# Designing a minibinder against Cas2

The target, the bacterial CRISPR-associated endoribonuclease Cas2: MILVSYDISNDKVRTKFAKFLSKFGFRLQYSVFEIHNSEAVLSNIENEIQNVYMKAFTEEDSVIIFNLSATCKKTCYGYAKNEETDVFVIT

The starting binder, a helical design of 87 residues: GVDKKEIEELKKELEKRVEEAKNKGLEKAIQAYTILIAMLSYALEELEEKGDKEAEKLAKRFMKAAKLILKSSLKDAWNVLVNFFSQ

Predicted structure:
């Protein structure tokens, strides 16, 4: 199971990102998606974030990906410098 | 072992927190509780399908996170979640 949580201030960017995620999974709640458990899907999503969406992010914007396996792995994209730290190792 | 009934109870409490957070417009809290509900659901699924030591370890970890976040305020929920899974 892969969970994507985002906080994107720009309405147009947020709507486009949600539409993009909908290709690979479904919304659980406000700004949280469940994504198909596929390495290829995860790689595609991460590449799109890095190459397309991060360019539109402000300091308030972030995307966090939880890759649920035997251990949880958190990956953060965007601006999380205030108090965020990096995360668990997944095996 | 891991008590699956306790996991279901924690999920119910988190669902109440989601509704409370929605009523107050606390988007970060909604996200945090939703993530933990999904994590606990995944842990239950792993316990039922595999029931091995790894599934129990995962379930205990997510239960610990859920218990911690339920002791915090709605405004602190996101930071509690992130801090728990950062270390």
């Amino acid at each position: 199971m892969i969970l994507v949580s985002y906080d994107i201030s720009n309405d147009k960017v947020r709507t486009k990102f949600a539409k993009f995620l909908s290709k690979f999974g479904f919304r659980l709640q406000y700004s949280v998606f469940e994504i198909h458990n596929s390495e290829a899907v995860l790689s595609n999503i991460e590449n799109e974030i890095q190459n397309v969406y991060m360019k539109a992010f402000t300091e308030e914007d972030s995307v966090i990906i939880f890759n649920l396996s035997a251990t949880c792995k958190k990956t953060c994209y965007g601006y999380a410098k205030n108090e965020e730290t990096d995360v668990f190792v997944i095996t | 072992g891991v008590d699956k009934k306790e996991i279901e109870e924690l999920k119910k409490e988190l669902e109440k927190r989601v509704e409370e957070a929605k009523n107050k417009g606390l988007e970060k809290a909604i996200q945090a509780y939703t993530i933990l509900i999904a994590m606990l659901s995944y842990a239950l699924e792993e316990l039922e399908e595999k029931g091995d030591k790894e599934a129990e370890k995962l379930a205990k970890r997510f239960m610990k996170a859920a218990k911690l976040i339920l002791k915090s305020s709605l405004k602190d929920a996101w930071n509690v979640l992130v801090n728990f899974f950062s270390q």

The site spans target strands carrying L3, S5, D7, I64, F66 and K74, loops including Y30 and L68 to C72, and helical residues such as Y79 and E83. The binder meets it with helices 2, 3 and 4. All structures and outcomes here are computed, and none has been measured. Substitutions always refer to the binder.

## Trial 1: A38F and F85W

Do A38F and F85W improve the starting binder? It appears not; predicted binding worsens. On helix 2, position 38 trades target L3 for L28. On helix 4, W85 spreads across target F66, L68 and C72 to K74. The pose shifts, suggesting crowding by either larger ring, and both are dropped.

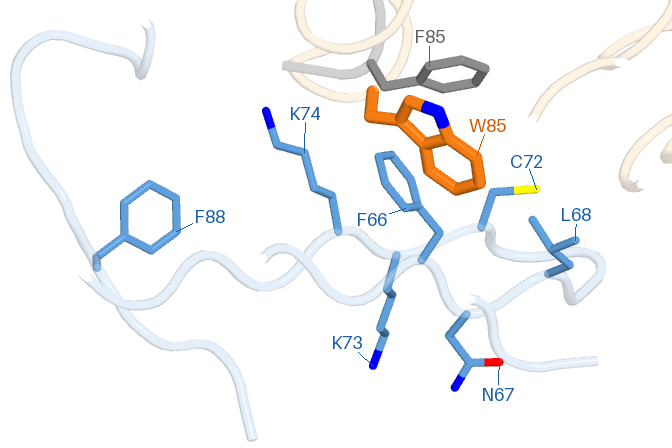
F85W near target F66, C72 and K74, with the old side chain gray, the new one orange and target residues blue. These views use one predicted model apiece and draw its polar contacts as dashes; a bond that most other predictions lack is treated as absent in the text.

## Trial 2: W78F

With W78F, is binding tightened or loosened? Tightened, the prediction says. Both rings pack against target I64 from helix 4. The smaller phenylalanine may fit this hydrophobic spot more comfortably, though the contacts do not explain the gain. W78F is kept.

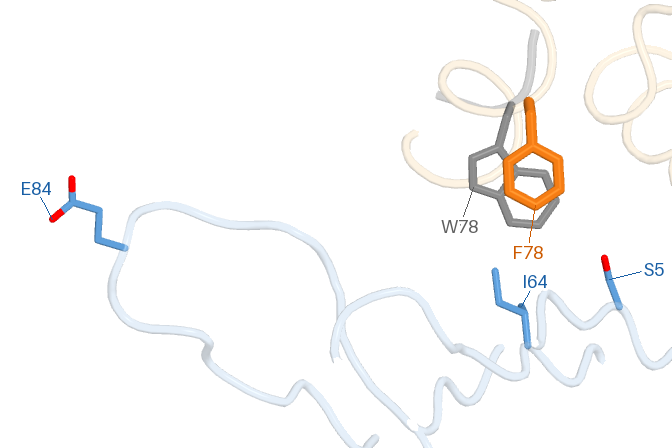
W78F beside target S5, I64 and E84.

## Trial 3: E27H and N79R

True or false: E27H with N79R binds less well than the best design so far. False; it is predicted to bind better. Position 27, on helix 2, leaves target Y30 and grazes D7. On helix 4, R79 reaches target E83, where asparagine had no steady partner. The pose shifts, bringing binder K28 against target Y79. Removing a negative charge and adding a positive one plausibly suits these acidic neighbours. Both carry forward, sharing the credit.

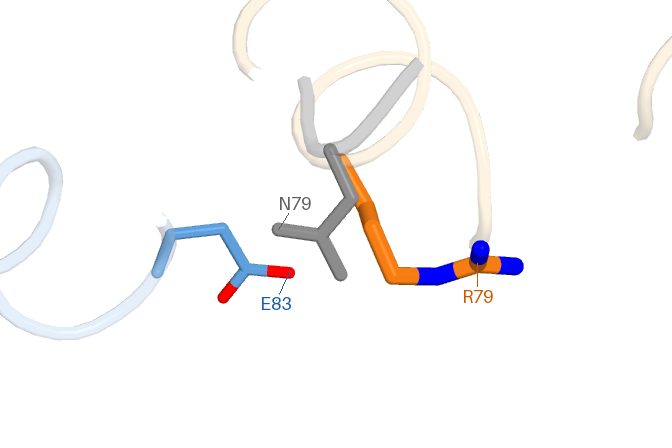
N79R near target E83, with the old binder laid onto the new pose.

## Trial 4: K28R and I35Y

Do K28R and I35Y reduce the binder's hold? Yes, the predicted hold falls sharply. On helix 2, K28 lay against target E60 and Y79, and I35 against S5 and F66. The variant cannot be placed reliably, so excess bulk is only a guess. Neither is kept.

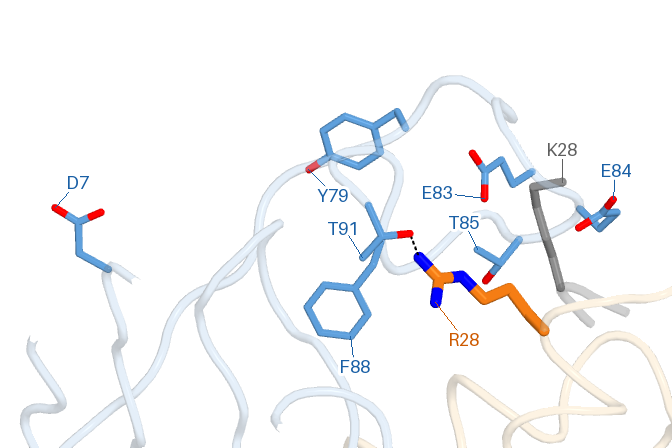
K28R with target D7, Y79 and E83.

## Trial 5: A38Q

Does A38Q lose or gain affinity? It is predicted to lose a great deal. Alanine only brushed target L3, Q29 and V32. Glutamine presses against L3 and L28, and the pose shifts, pulling binder K28 off target Y79. A long polar side chain seems ill suited between leucines, and alanine stays.

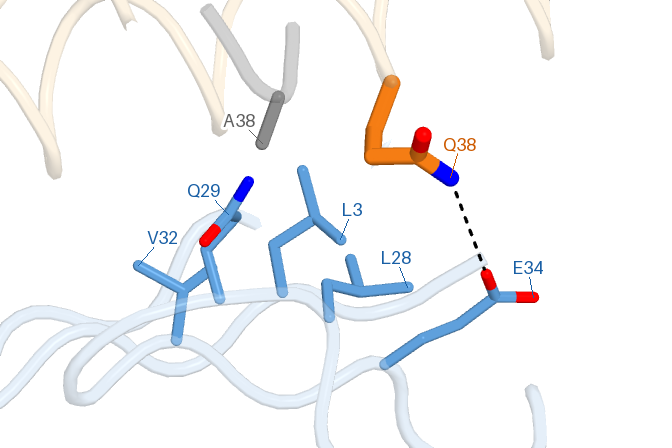
A38Q among target L3, L28, Q29 and V32.

## Trial 6: Q31K

Is the binder improved by Q31K? It appears not; modelled binding weakens. From helix 2, glutamine hydrogen-bonds to target S5, its backbone and S62. Lysine keeps a bond to S5 and finds the Y6 backbone, but loses the other bonds as the pose shifts. An amide both donates and accepts hydrogen bonds, whereas lysine only donates, which may explain the loss. Q31 remains.

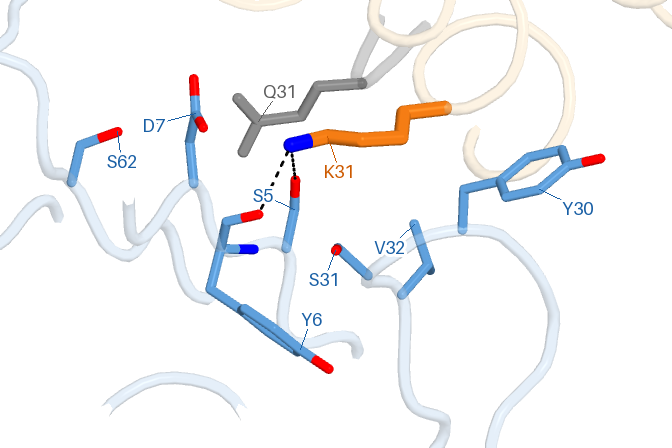
Q31K near target S5, Y6 and S62.

## Trial 7: Y42Q and R79Y

Do Y42Q and R79Y tighten or loosen binding? They loosen it greatly in the model. Y42, on helix 2, covered target M1 and L68, while glutamine reaches only M1. Tyrosine at binder position 79 loses target E83, and the pose shifts. Lost hydrophobic cover, lost charge or both could be responsible. The pair is discarded.

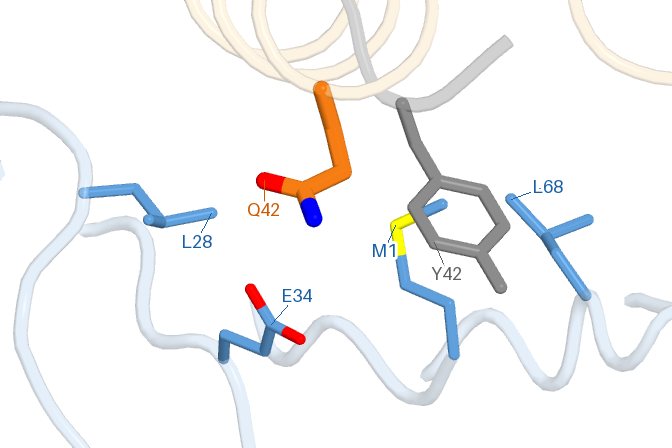
Y42Q near target M1 and L68.

## Trial 8: I35M and K57Q

True or false: I35M with K57Q binds less well than the best design so far. True, and the predicted loss is large. Methionine retains isoleucine's target partners, S5 and F66, and adds L3, V4 and I64. Position 57, on helix 3, has no steady contact either way. Wider contact does not explain the loss; perhaps isoleucine's compact shape matters. Both are dropped.

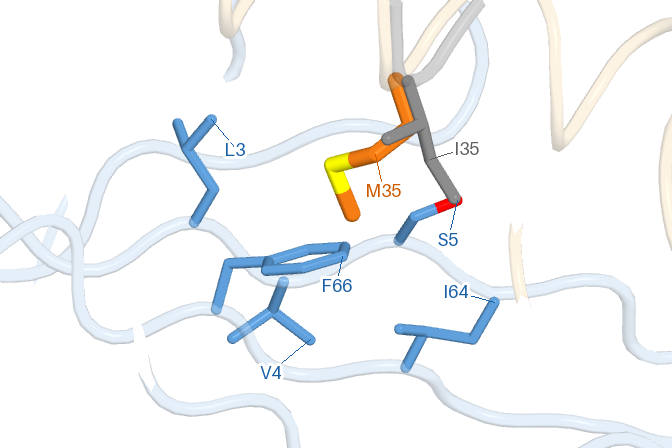
I35M against target L3, S5, I64 and F66.

## Trial 9: I37L and A38V

Do I37L and A38V reduce the hold? No, the predicted hold becomes firmer. On helix 2, position 37 gives up a glancing touch on target Q29, while V38 packs against L3, which alanine only brushed. Valine may fill a small hydrophobic gap that phenylalanine and glutamine overfill, although its effect cannot be separated from that of I37L. Both join the best design so far.

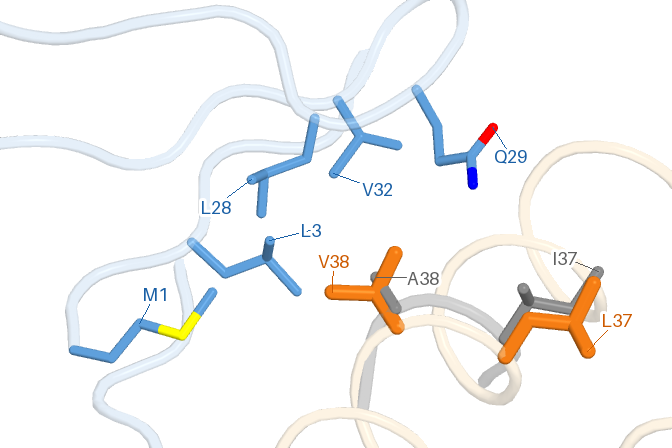
A38V and I37L near target L3, L28 and Q29.

## Trial 10: K28N and R79Q

Is affinity lost or gained with K28N and R79Q? Much is lost, by prediction. K28 formed a salt bridge with target D7, hydrogen-bonded to S62 and the E60 backbone, and lay against Y79. Asparagine merely grazes D7. Q79 leaves target E83, and the pose shifts. Neutral amides probably serve these acidic patches poorly, and neither is kept.

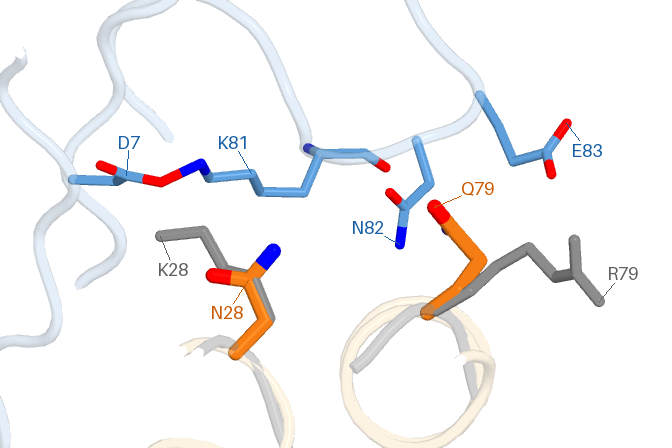
K28N and R79Q near target D7, K81 and E83, with the old binder laid onto the new pose.

## Trial 11: L58S and F85E

Do L58S and F85E improve the binder? It appears not; predicted binding is far worse. On helix 3, serine loses leucine's packing against target S69. Glutamate abandons the phenylalanine's place against target F66, C72 and K74, and binder S86 loses its hydrogen bond to K74. Both substitutions remove hydrophobic surface, a likely cost, and both are dropped.

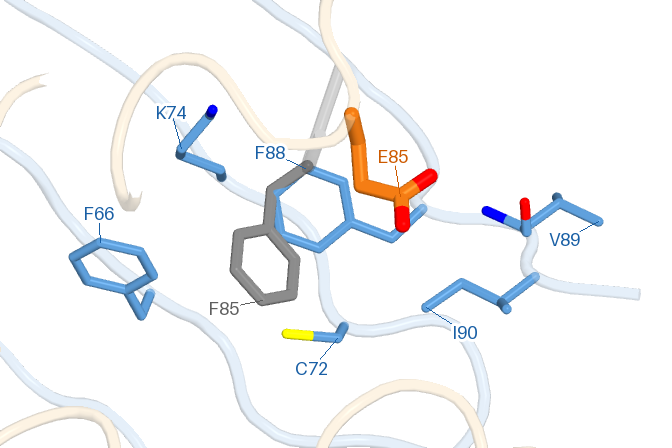
F85E near target F66, C72 and K74.

## Trial 12: F62V

With F62V, is binding tightened or loosened? Loosened, by the look of the model. F62 reached from helix 3 to target L68 and C72, and valine seems too short to do so. Binder L58 and R61 also lose contacts with that loop, suggesting that the ring seats the helix. F62 stays.

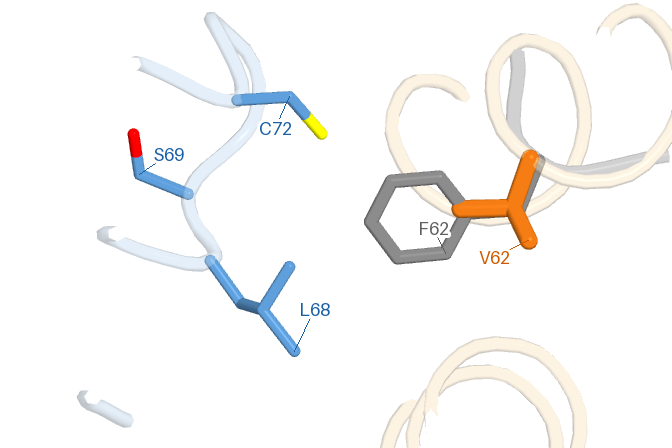
F62V near target L68, S69 and C72.

## Trial 13: K28T and M39L

True or false: K28T with M39L binds less well than the best design so far. True; predicted binding is much weaker. Threonine touches target K81 but gives up lysine's salt bridge and hydrogen bonds. On helix 2, L39 keeps target L68 but loses methionine's contact with F66. Shorter reach could matter at either position, and neither substitution survives.

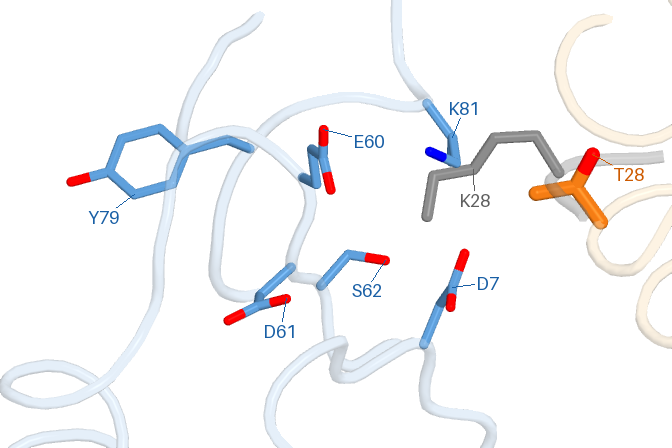
K28T near target D7, E60, S62 and K81.

## Trial 14: F85Q and S86D

Do F85Q and S86D reduce the hold? Yes, the computed hold is reduced. Neither new residue makes steady contact, so the ring's packing and serine's hydrogen bond to target K74 both disappear. Aspartate might have paired with that lysine, but no salt bridge appears. Both are discarded.

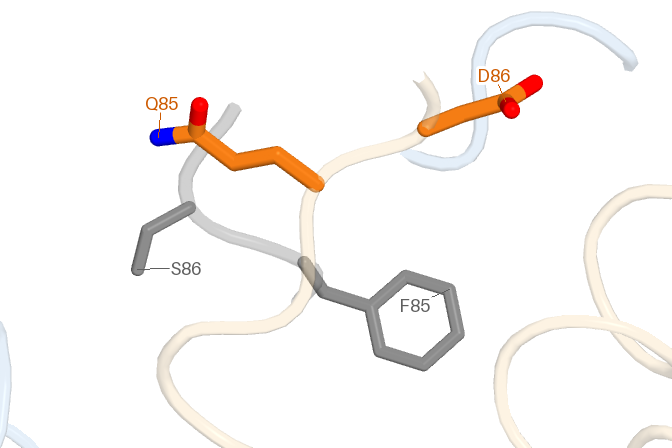
F85Q and S86D, with the old binder laid onto the new pose and no target residue close enough to draw.

## Trial 15: H27W

Does H27W lose or gain affinity? The predicted loss is large. Histidine only grazed target D7, whereas tryptophan packs against Y30. The pose shifts, and binder K28 loses target Y79 and the E60 backbone. The earlier glutamate also touched Y30, so that contact may favor a poorer pose. H27 is retained.

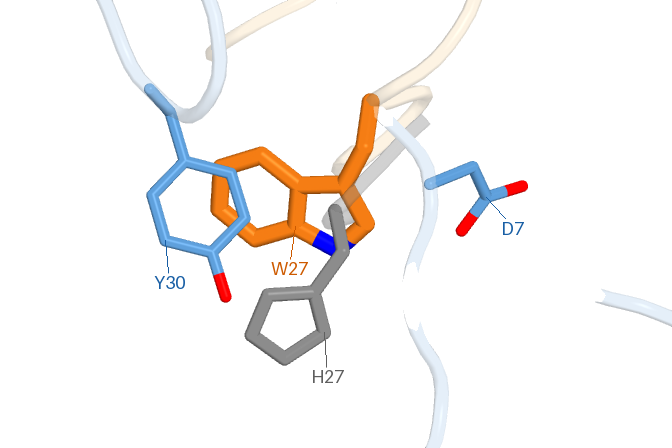
H27W near target D7 and Y30.

## Trial 16: R61F and I69V

Is the binder improved by R61F and I69V? It appears not; predicted binding declines. From helix 3, R61 hydrogen-bonded to the backbone of target A70 and T71. Phenylalanine packs against C72 but cannot donate those bonds, the likelier cause, since position 69 on the same helix has no steady contact either way. Neither is kept.

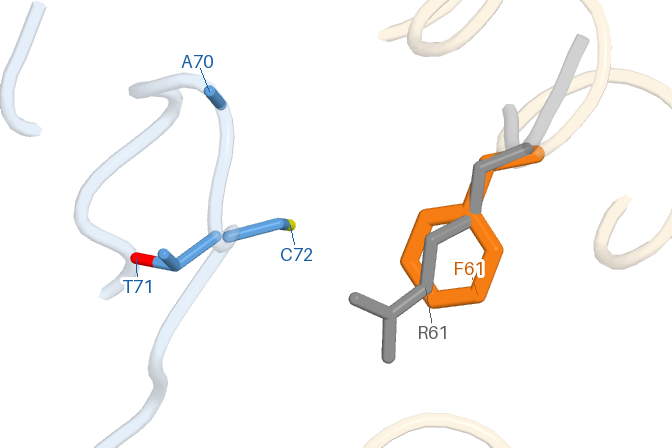
R61F beside target A70, T71 and C72.

## Trial 17: F85H

With F85H, is binding tightened or loosened? Loosened, the model suggests. Histidine keeps target K74 but loses F66 and C72. A smaller, more polar ring apparently cannot cover this hydrophobic patch, and F85 stays.

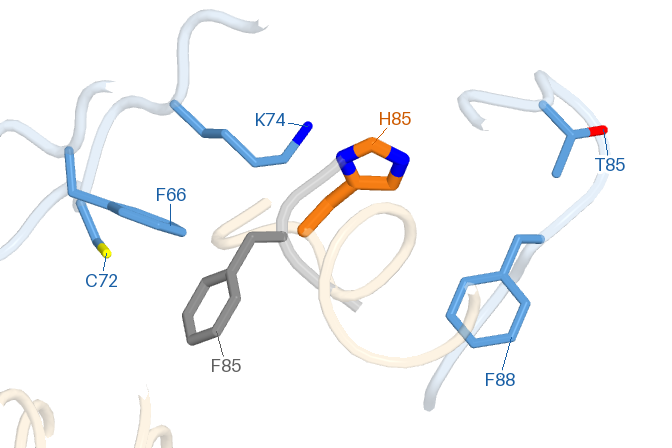
F85H near target F66, C72 and K74.

## What Cas2 wants from a binder

The best design comes from trial 9, carries E27H, I37L, A38V, W78F and N79R, and is predicted to bind far better than the start, with a confidently modelled interface.

Its sequence: GVDKKEIEELKKELEKRVEEAKNKGLHKAIQAYTILLVMLSYALEELEEKGDKEAEKLAKRFMKAAKLILKSSLKDAFRVLVNFFSQ

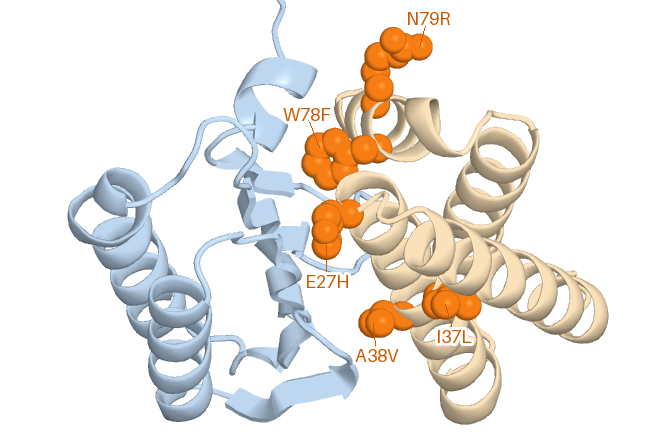
The final complex, with the target pale blue, the binder pale orange and side chains that differ from the start as orange spheres.

On binder helix 2, the predictions favor lysine at 28 for target D7, E60 and S62, and glutamine at 31 for target S5 and S62. Beside these, binder I35, V38, M39 and Y42 cover the hydrophobic surface around target M1, L3, F66 and L68, with position 38 best kept small and nonpolar.

On helix 3, they favor L58, a hydrogen-bond donor such as R61, and the ring of F62 against the target loop from L68 to C72. On helix 4, they favor F78 against target I64, R79 by E83, F85 against F66 and C72, and S86 bonding to K74. Support for positions 28, 35, 39, 42, 58, 61, 79 and 86 is less certain, because each was changed only alongside another.

The predictions discourage tryptophan at binder position 27, long side chains at 38, shrinking F62, polar replacements for F85 and removing positive charge near the target's acidic residues. Added contacts alone do not raise predicted affinity; side chains that fit while preserving the bonds of K28 and Q31 appear to serve this site best.